The target is dihydropteroate synthase from Nonomuraea, possibly just one domain of it: MSPALVTPGAPWEPDWVQAHTPSEAARLSAEGRTALVRLPGQLDAALAAASVFRWHGATIFVTEHTDQVGLAVEMTDCLAGRRPPALTRRGLA

The starting binder is a nanobody: QVQLVESGGGLVQTGGSLRLSCAASGRTLSTYNMGWFRQAPGKEREFVSSINRSGDSTFYANSVKGRFTISRDNAKNTVYLQMNSLKAEDTAVYYCAASSRRFYTIYDEKGYDYWGQGTQVTVSS

Modelled complex:
Amino acid sequence: MSPALVTPGAPWEPDWVQAHTPSEAARLSAEGRTALVRLPGQLDAALAAASVFRWHGATIFVTEHTDQVGLAVEMTDCLAGRRPPALTRRGLA
Amino acid sequence: QVQLVESGGGLVQTGGSLRLSCAASGRTLSTYNMGWFRQAPGKEREFVSSINRSGDSTFYANSVKGRFTISRDNAKNTVYLQMNSLKAEDTAVYYCAASSRRFYTIYDEKGYDYWGQGTQVTVSS
């Protein structure tokens, strides 16, 4: 349920299942499995992929861009109704 | 900003148990993702376990899975590592670490901003 980030080269848990498409992430999530996505190396592509995959239920994100991708994942959860928008909390200050 | 102090380490026989505590001061831990790392002599520091700020997501290194349990008590501003079925390979200095990052990053010690000084755990045969 709660998303998490790992850098490339970090070991994977045995129960993390790589999703290669957003539809695969949605299927894995619906089955209660932990969907992992390897994000592209370029920042813009990584942010776009993170948003789409998170929308469909991916939970583990492999990326060097941990701060930026983390923000994109949080924004996606806000839009999907999974958490309050960051702008409505003092945490942005 | 936050200071972390580990306690509970010591000498224990194989198969025994220890409970490590990580007490924080300066700031409440409720906004931090927390982790435990360890470093054995002559080895690089390695990830042991982590817990996100809300406590609903935990991860464990394969070598400790099923034997160690991480928990947090935000009211007491403390994180715990319950260590059961200890093995000689668990001998190390154990470090508590806190991450101010907004997002939960697993395994990566570079994602942790604040570190305790460590507590020694020695498991004898």

The site combines the target's N-terminal stretch, including a short strand from A4 to V6 and the loop beyond it, with a helical face running from T66 to D77. The nanobody's CDR3 pairs with the strand through backbone hydrogen bonds to L5 and reaches across to the helix, while CDR2 and nearby framework meet target S2, E13 and W16. Numbering is sequential along each chain, without an antibody scheme. All structures and outcomes here come from computation, and no affinity has been measured. Each design is made from, and compared with, the best one so far, which we call the template.

We begin with Y104->I in CDR3, where the tyrosine rests against target A4 and makes a backbone hydrogen bond to L5. Predicted binding rises sharply, and this design becomes the template. The isoleucine keeps the backbone bond, while binder F59 picks up target M1 and F103 loses L5. The contacts alone hardly explain the gain, but β-branched residues favor an extended backbone, which may steady the strand pairing.

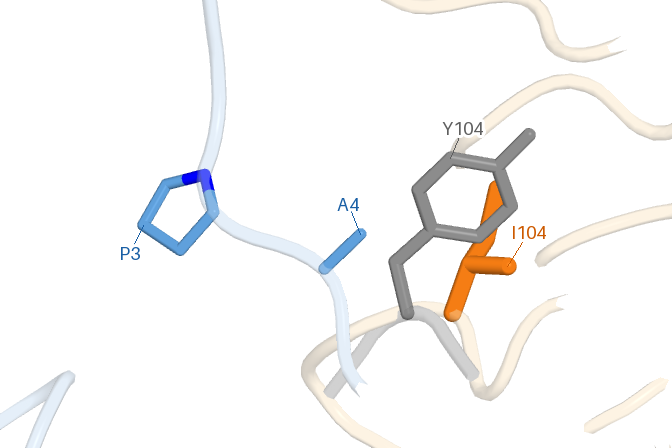
Y104->I beside target P3 and A4, with the old side chain in gray, the new one in orange and target residues in blue. The close-ups each come from a single predicted structure, whose polar contacts are dashed; only those that persist from model to model count as bonds in the text.

T105->Y changes the neighboring threonine, which sits against target L5 and T66, between strand and helix. The binder's modelled hold on the target is much weaker. No reliable pose emerges, so we can only infer that a tyrosine ring is too large for that space.

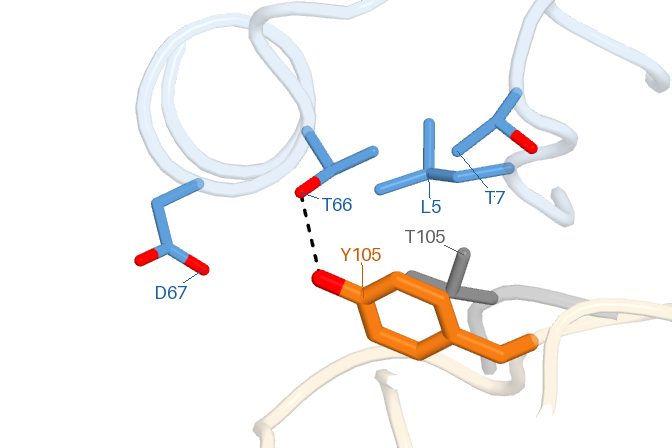
T105->Y with target L5, T7, T66 and D67.

In CDR2, F59->V replaces a phenylalanine that contacts target M1 in the template. The mutation is predicted to be strongly destabilizing for binding. The model cannot place this binder with confidence; perhaps valine lacks the reach and broad surface of the ring.

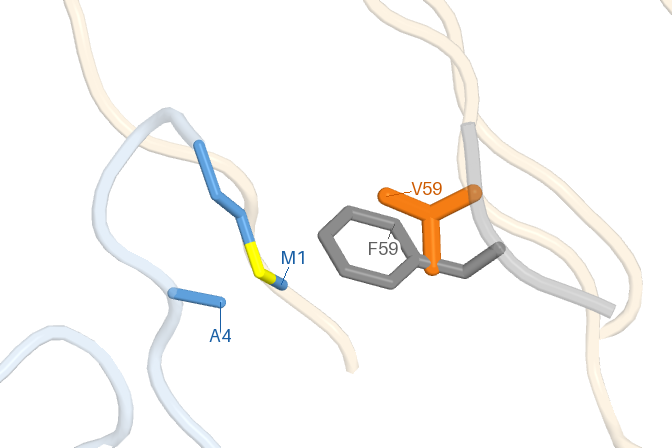
F59->V with target M1 and A4.

I106->F alters a CDR3 residue that hydrogen-bonds through its backbone to target L5 and tucks its side chain against A4, V6 and W16. The predicted complex is far looser than the template's. There is no trustworthy pose to inspect, but a rigid ring could crowd this hydrophobic patch and pry the paired backbones apart.

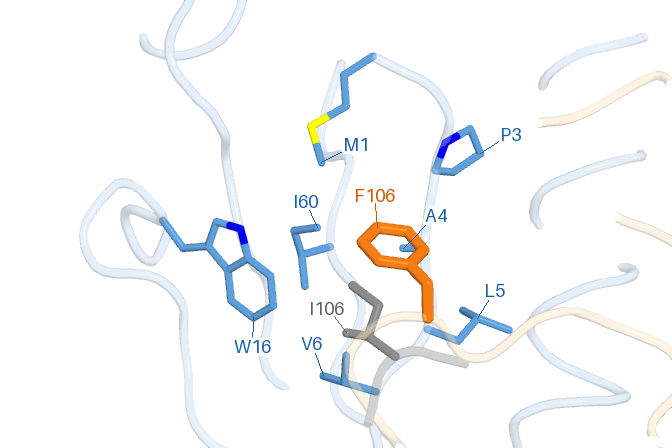
I106->F among target M1, P3, A4, L5, V6, W16 and I60.

Y107->D removes a CDR3 tyrosine that lies against target V6, A10 and P11. With this mutation the complex is expected to be much more stable, and it becomes the template. The aspartate sits against target T7 and hydrogen-bonds to it, backbone included. Binder D108 also reaches T7, N62 meets P11, and F59 settles on W16. A short hydrogen-bond acceptor seems to suit the end of the target strand better than a ring, and may let the surrounding residues approach.

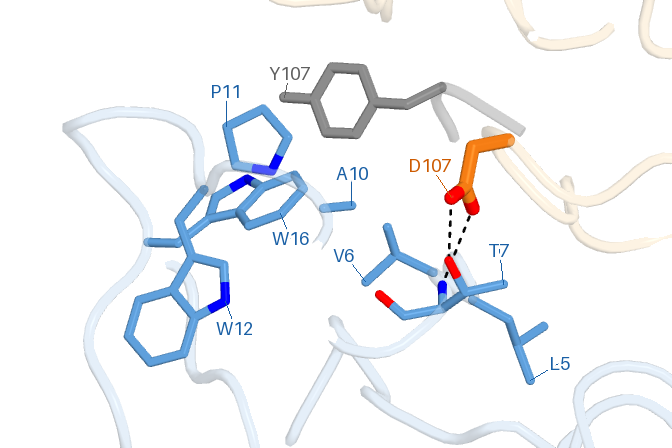
Y107->D with target L5, V6, T7, A10, P11, W12 and W16.

F59->E puts a charge where the phenylalanine now touches target M1 and W16. Computed binding falls steeply. No convincing pose is found. A carboxylate is probably a poor partner for these nonpolar side chains, and nearby target E13 could repel it.

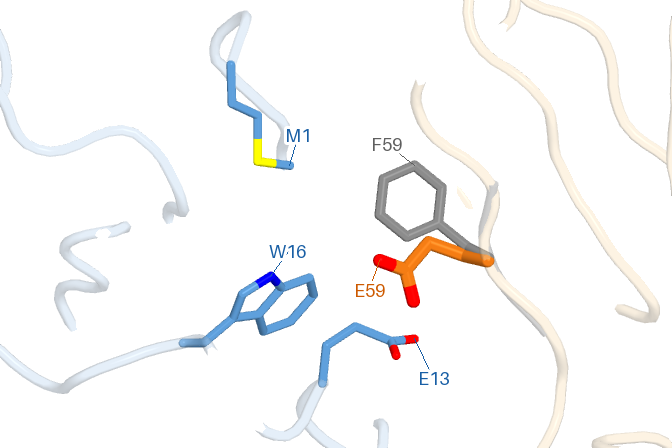
F59->E, laid onto the template's pose, with target M1, E13 and W16.

F103->L changes the CDR3 ring that contacts target P3, V73, E74 and R83. The predicted grip is essentially unchanged, so the template stays. Leucine retains P3, V73 and E74, gives up R83 and adds L5 and G70, while binder I106 gains packing on L5. This surface appears to accept an aliphatic group as readily as an aromatic one.

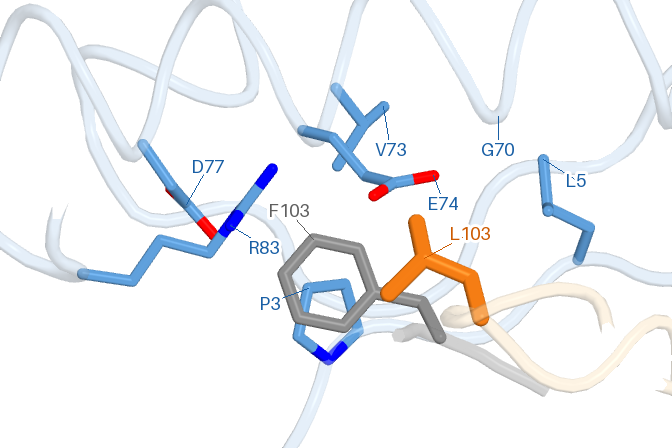
F103->L with target P3, L5, G70, V73, E74, D77 and R83.

F59->L offers a nonaromatic hydrophobe in place of the ring on target M1 and W16. It comes out as strongly destabilizing in the prediction. Leucine touches V6 and W16, but CDR3 loses the contacts of R102 with target E74 and F103 with V73, along with I104's backbone bond to L5. Taken with valine and glutamate, this suggests that the ring helps seat the whole binder in a way that hydrophobicity alone cannot.

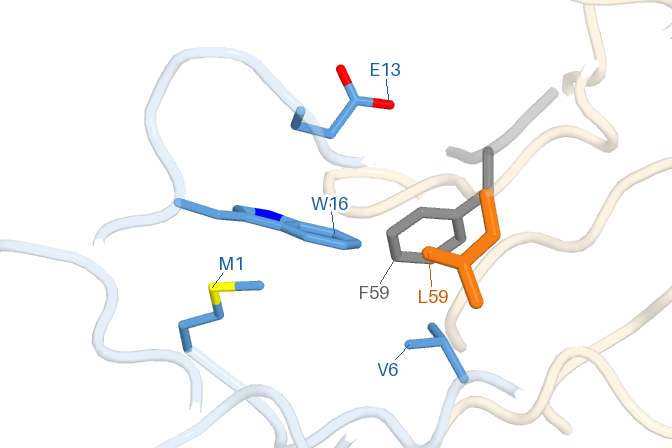
F59->L with target M1, V6, E13 and W16.

I106->V trims a methyl group from the side chain lying against target A4, V6 and W16. The modelled complex is tighter, and the mutation is carried into the template. Valine keeps V6 and the backbone bond to L5 but lets go of A4 and W16, and binder F59 now contacts A4. Given the phenylalanine result here, space is probably limited, and the smaller residue may leave F59 more room.

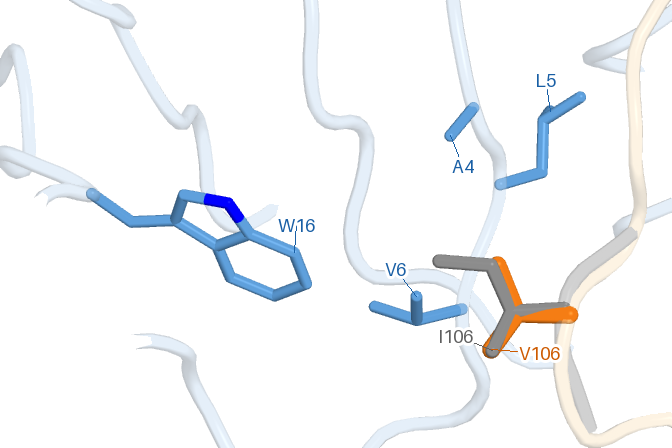
I106->V with target A4, L5, V6 and W16.

D107->N removes the charge from the aspartate that touches and hydrogen-bonds to target T7. The complex is expected to be less stable, and aspartate stays. Asparagine preserves the hydrogen bonds but loses the packing on T7. A carboxylate may simply be the stronger acceptor here.

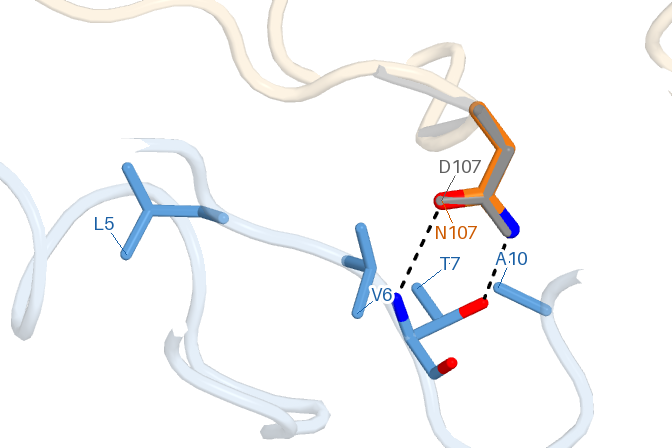
D107->N with target L5, V6, T7 and A10.

R101->K changes the CDR3 arginine that lies against target D67 and forms a salt bridge with it. Predicted binding is level with the template, which is retained. Lysine reproduces both interactions, suggesting that a positive charge on a long, flexible side chain is enough.

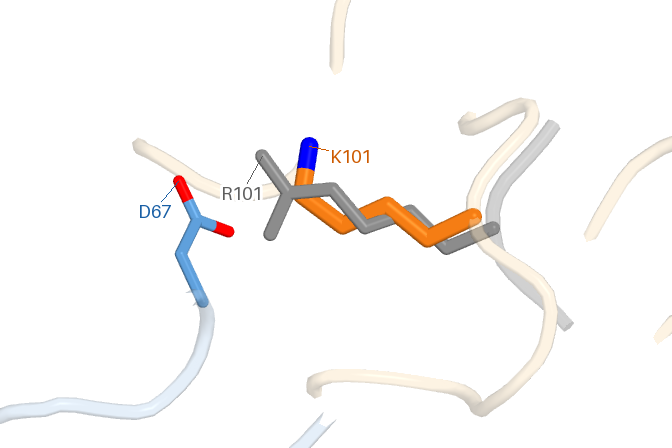
R101->K beside target D67.

D107->F puts a ring back in place of the aspartate bonded to target T7. The binder's computed hold is much weaker. Phenylalanine lies against A10, P11 and W16, rather as the original tyrosine lay along this loop, and the T7 bonds vanish. Binder D56 gains a hydrogen bond to target S2 and F103 meets G70, but N62 leaves P11, T105 leaves L5, and D108 loses its hydrogen bond to T66. Nonpolar contact with the loop apparently cannot replace the polar anchor.

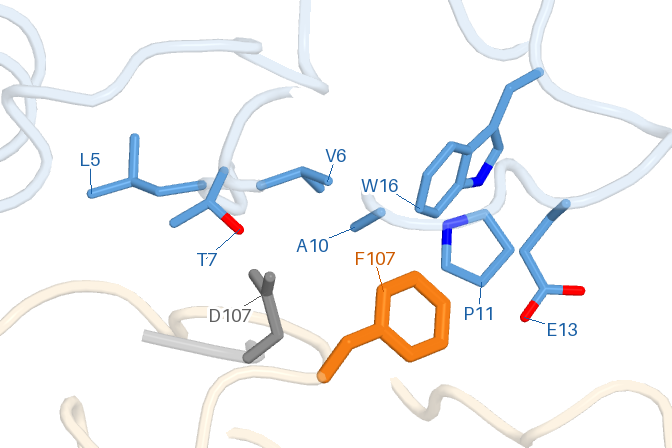
D107->F with target L5, V6, T7, A10, P11, E13 and W16.

I104->M replaces the isoleucine, which in the current template touches target A4 and bonds to the L5 backbone. The prediction is a large destabilization. Methionine keeps the backbone bond, but both it and binder F59 lose A4. Since tyrosine and methionine each fare much worse than isoleucine, β-branching looks more important here than nonpolar bulk.

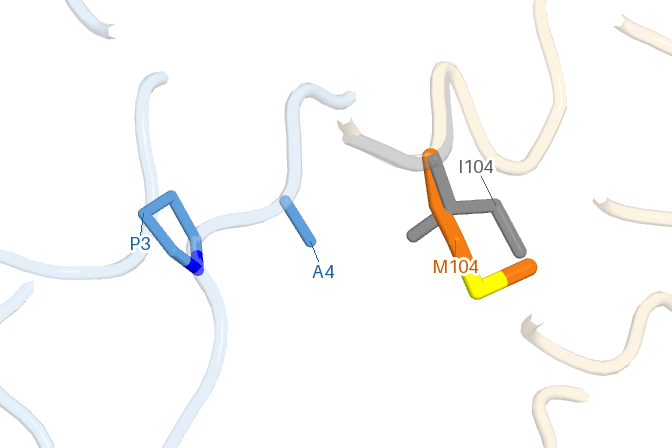
I104->M with target P3 and A4.

F103->V shrinks the side chain resting on target P3, V73 and E74. The modelled complex is about as tight as before, and the template is unchanged. Valine contacts P3, A4, L5 and V73, while binder R101 loses its salt bridge to D67 and T105 its contact with L5. The added strand contacts may offset those losses.

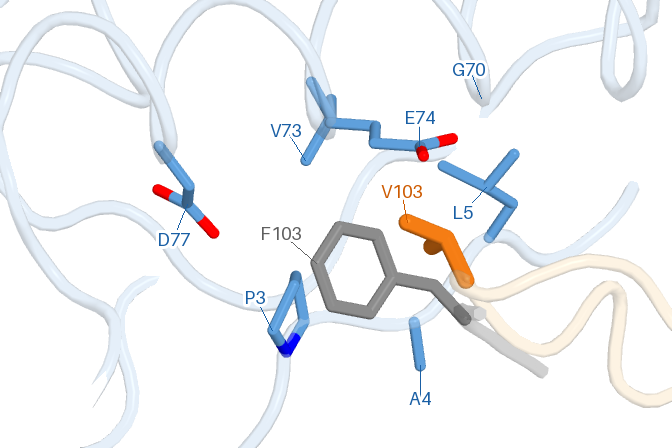
F103->V with target P3, A4, L5, G70, V73, E74 and D77.

R101->W exchanges the arginine paired with target D67 for a large, neutral ring. The complex is expected to be far less stable. Tryptophan leaves D67 for L71, and binder T105 comes off L5. It probably fails to complement the acidic site and disturbs the neighboring part of CDR3 as well.

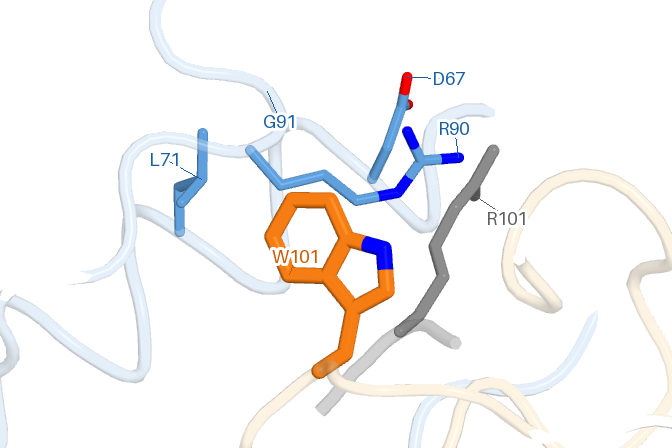
R101->W with target D67, L71, R90 and G91.

F103->L comes up again, now on the template carrying V106, where the ring touches target P3, V73 and E74. Computed binding is flat, and phenylalanine stays. Leucine keeps those contacts and adds G70, which fits a tolerant hydrophobic position. Binder R101 loses its salt bridge to D67 with no evident penalty, so that bond alone may not explain what position 101 contributes.

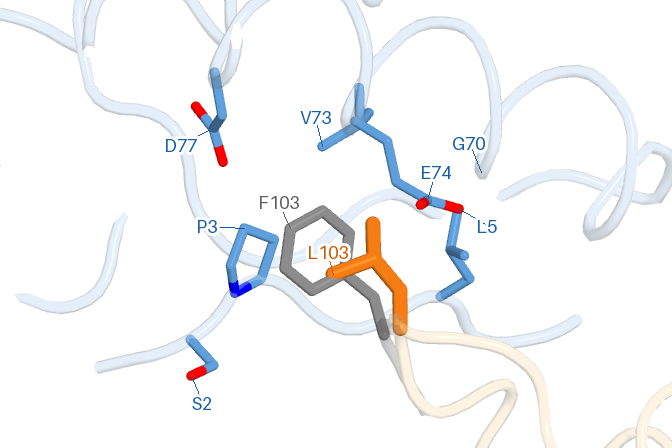
F103->L with target S2, P3, L5, G70, V73, E74 and D77.

T105->G strips away the side chain between target L5 and T66. The predicted hold is greatly weakened. Glycine makes almost no contact with either. Although binder F103 gains G70, I104 loses both A4 and its backbone bond to L5, and V106 loses V6. An unfilled space and a more flexible backbone probably loosen the strand pairing together.

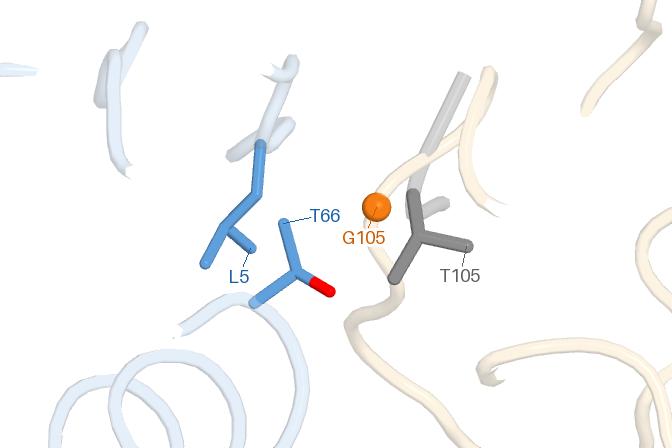
T105->G with target L5 and T66.

T105->L puts a larger aliphatic side chain in place of the threonine against target L5 and T66. This is predicted to destabilize binding, though less severely. Leucine keeps both contacts and extends to D67, perhaps bringing nonpolar bulk too close to that carboxylate. With glycine and tyrosine also worse, the position seems to favor threonine's modest size and β-branching.

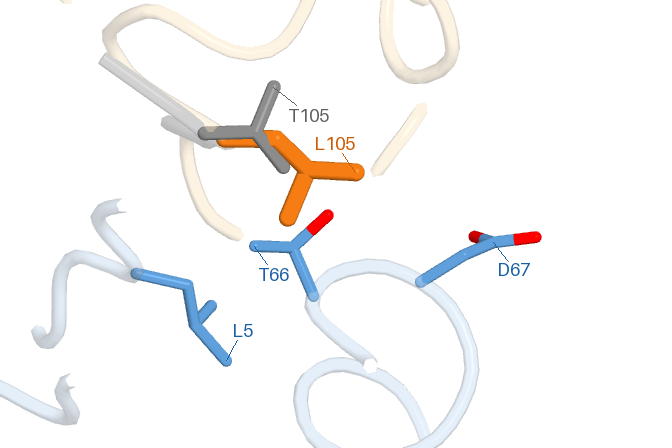
T105->L with target L5, T66 and D67.

R101->P replaces the arginine that packs and pairs with target D67. The computed complex is much looser than the template's. Proline makes no lasting contact with the target. It lacks the reach and charge that arginine and lysine share, and its ring may also distort CDR3.

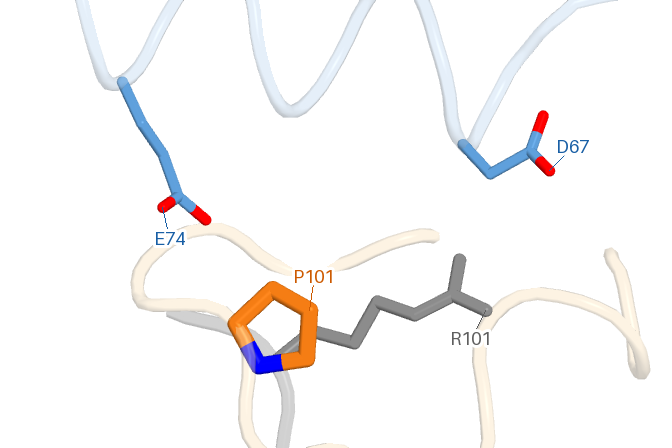
R101->P with target D67 and E74.

The best design overall carries Y104->I/I106->V/Y107->D. It is predicted to bind far better than the starting nanobody, with a confidently modelled interface.

Its sequence is: QVQLVESGGGLVQTGGSLRLSCAASGRTLSTYNMGWFRQAPGKEREFVSSINRSGDSTFYANSVKGRFTISRDNAKNTVYLQMNSLKAEDTAVYYCAASSRRFITVDDEKGYDYWGQGTQVTVSS

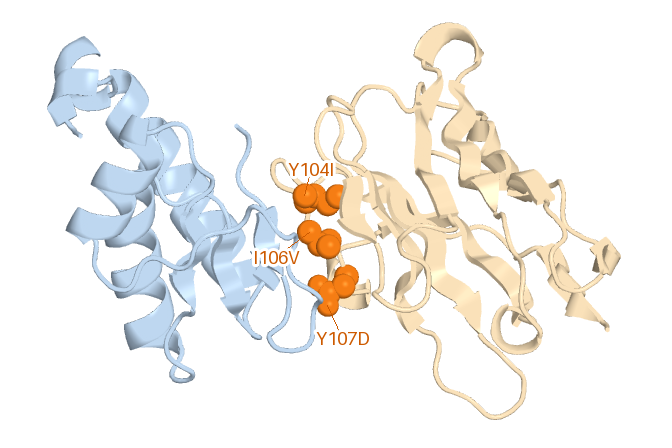
The whole final complex, with the target in pale blue, the binder in pale orange and the side chains that differ from the start as orange spheres.

What the predictions favor against this target is a compact, β-branched stretch of CDR3 paired with the N-terminal strand. Binder I104 and V106 hydrogen-bond to the backbone of target L5 and rest on A4 and V6 respectively, with T105 fitting between L5 and T66. Next should come a short acceptor for target T7 at position 107, preferably aspartate, with D108 alongside contacting T7 and hydrogen-bonding to T66.

On one flank, the predictions favor keeping binder F59 against target A4 and W16. On the other, they favor arginine or lysine at 101 facing target D67, and a hydrophobe at 103 over P3 and V73, where phenylalanine, leucine and valine do about equally well. Binder R102, N62 and K65 also meet the target, at E74, P11 and the W12 backbone respectively, but their preferences are untested. The things to avoid are aromatic rings from 104 through 107, methionine at 104, glycine or leucine at 105, tryptophan or proline at 101, and smaller aliphatic or acidic residues at 59.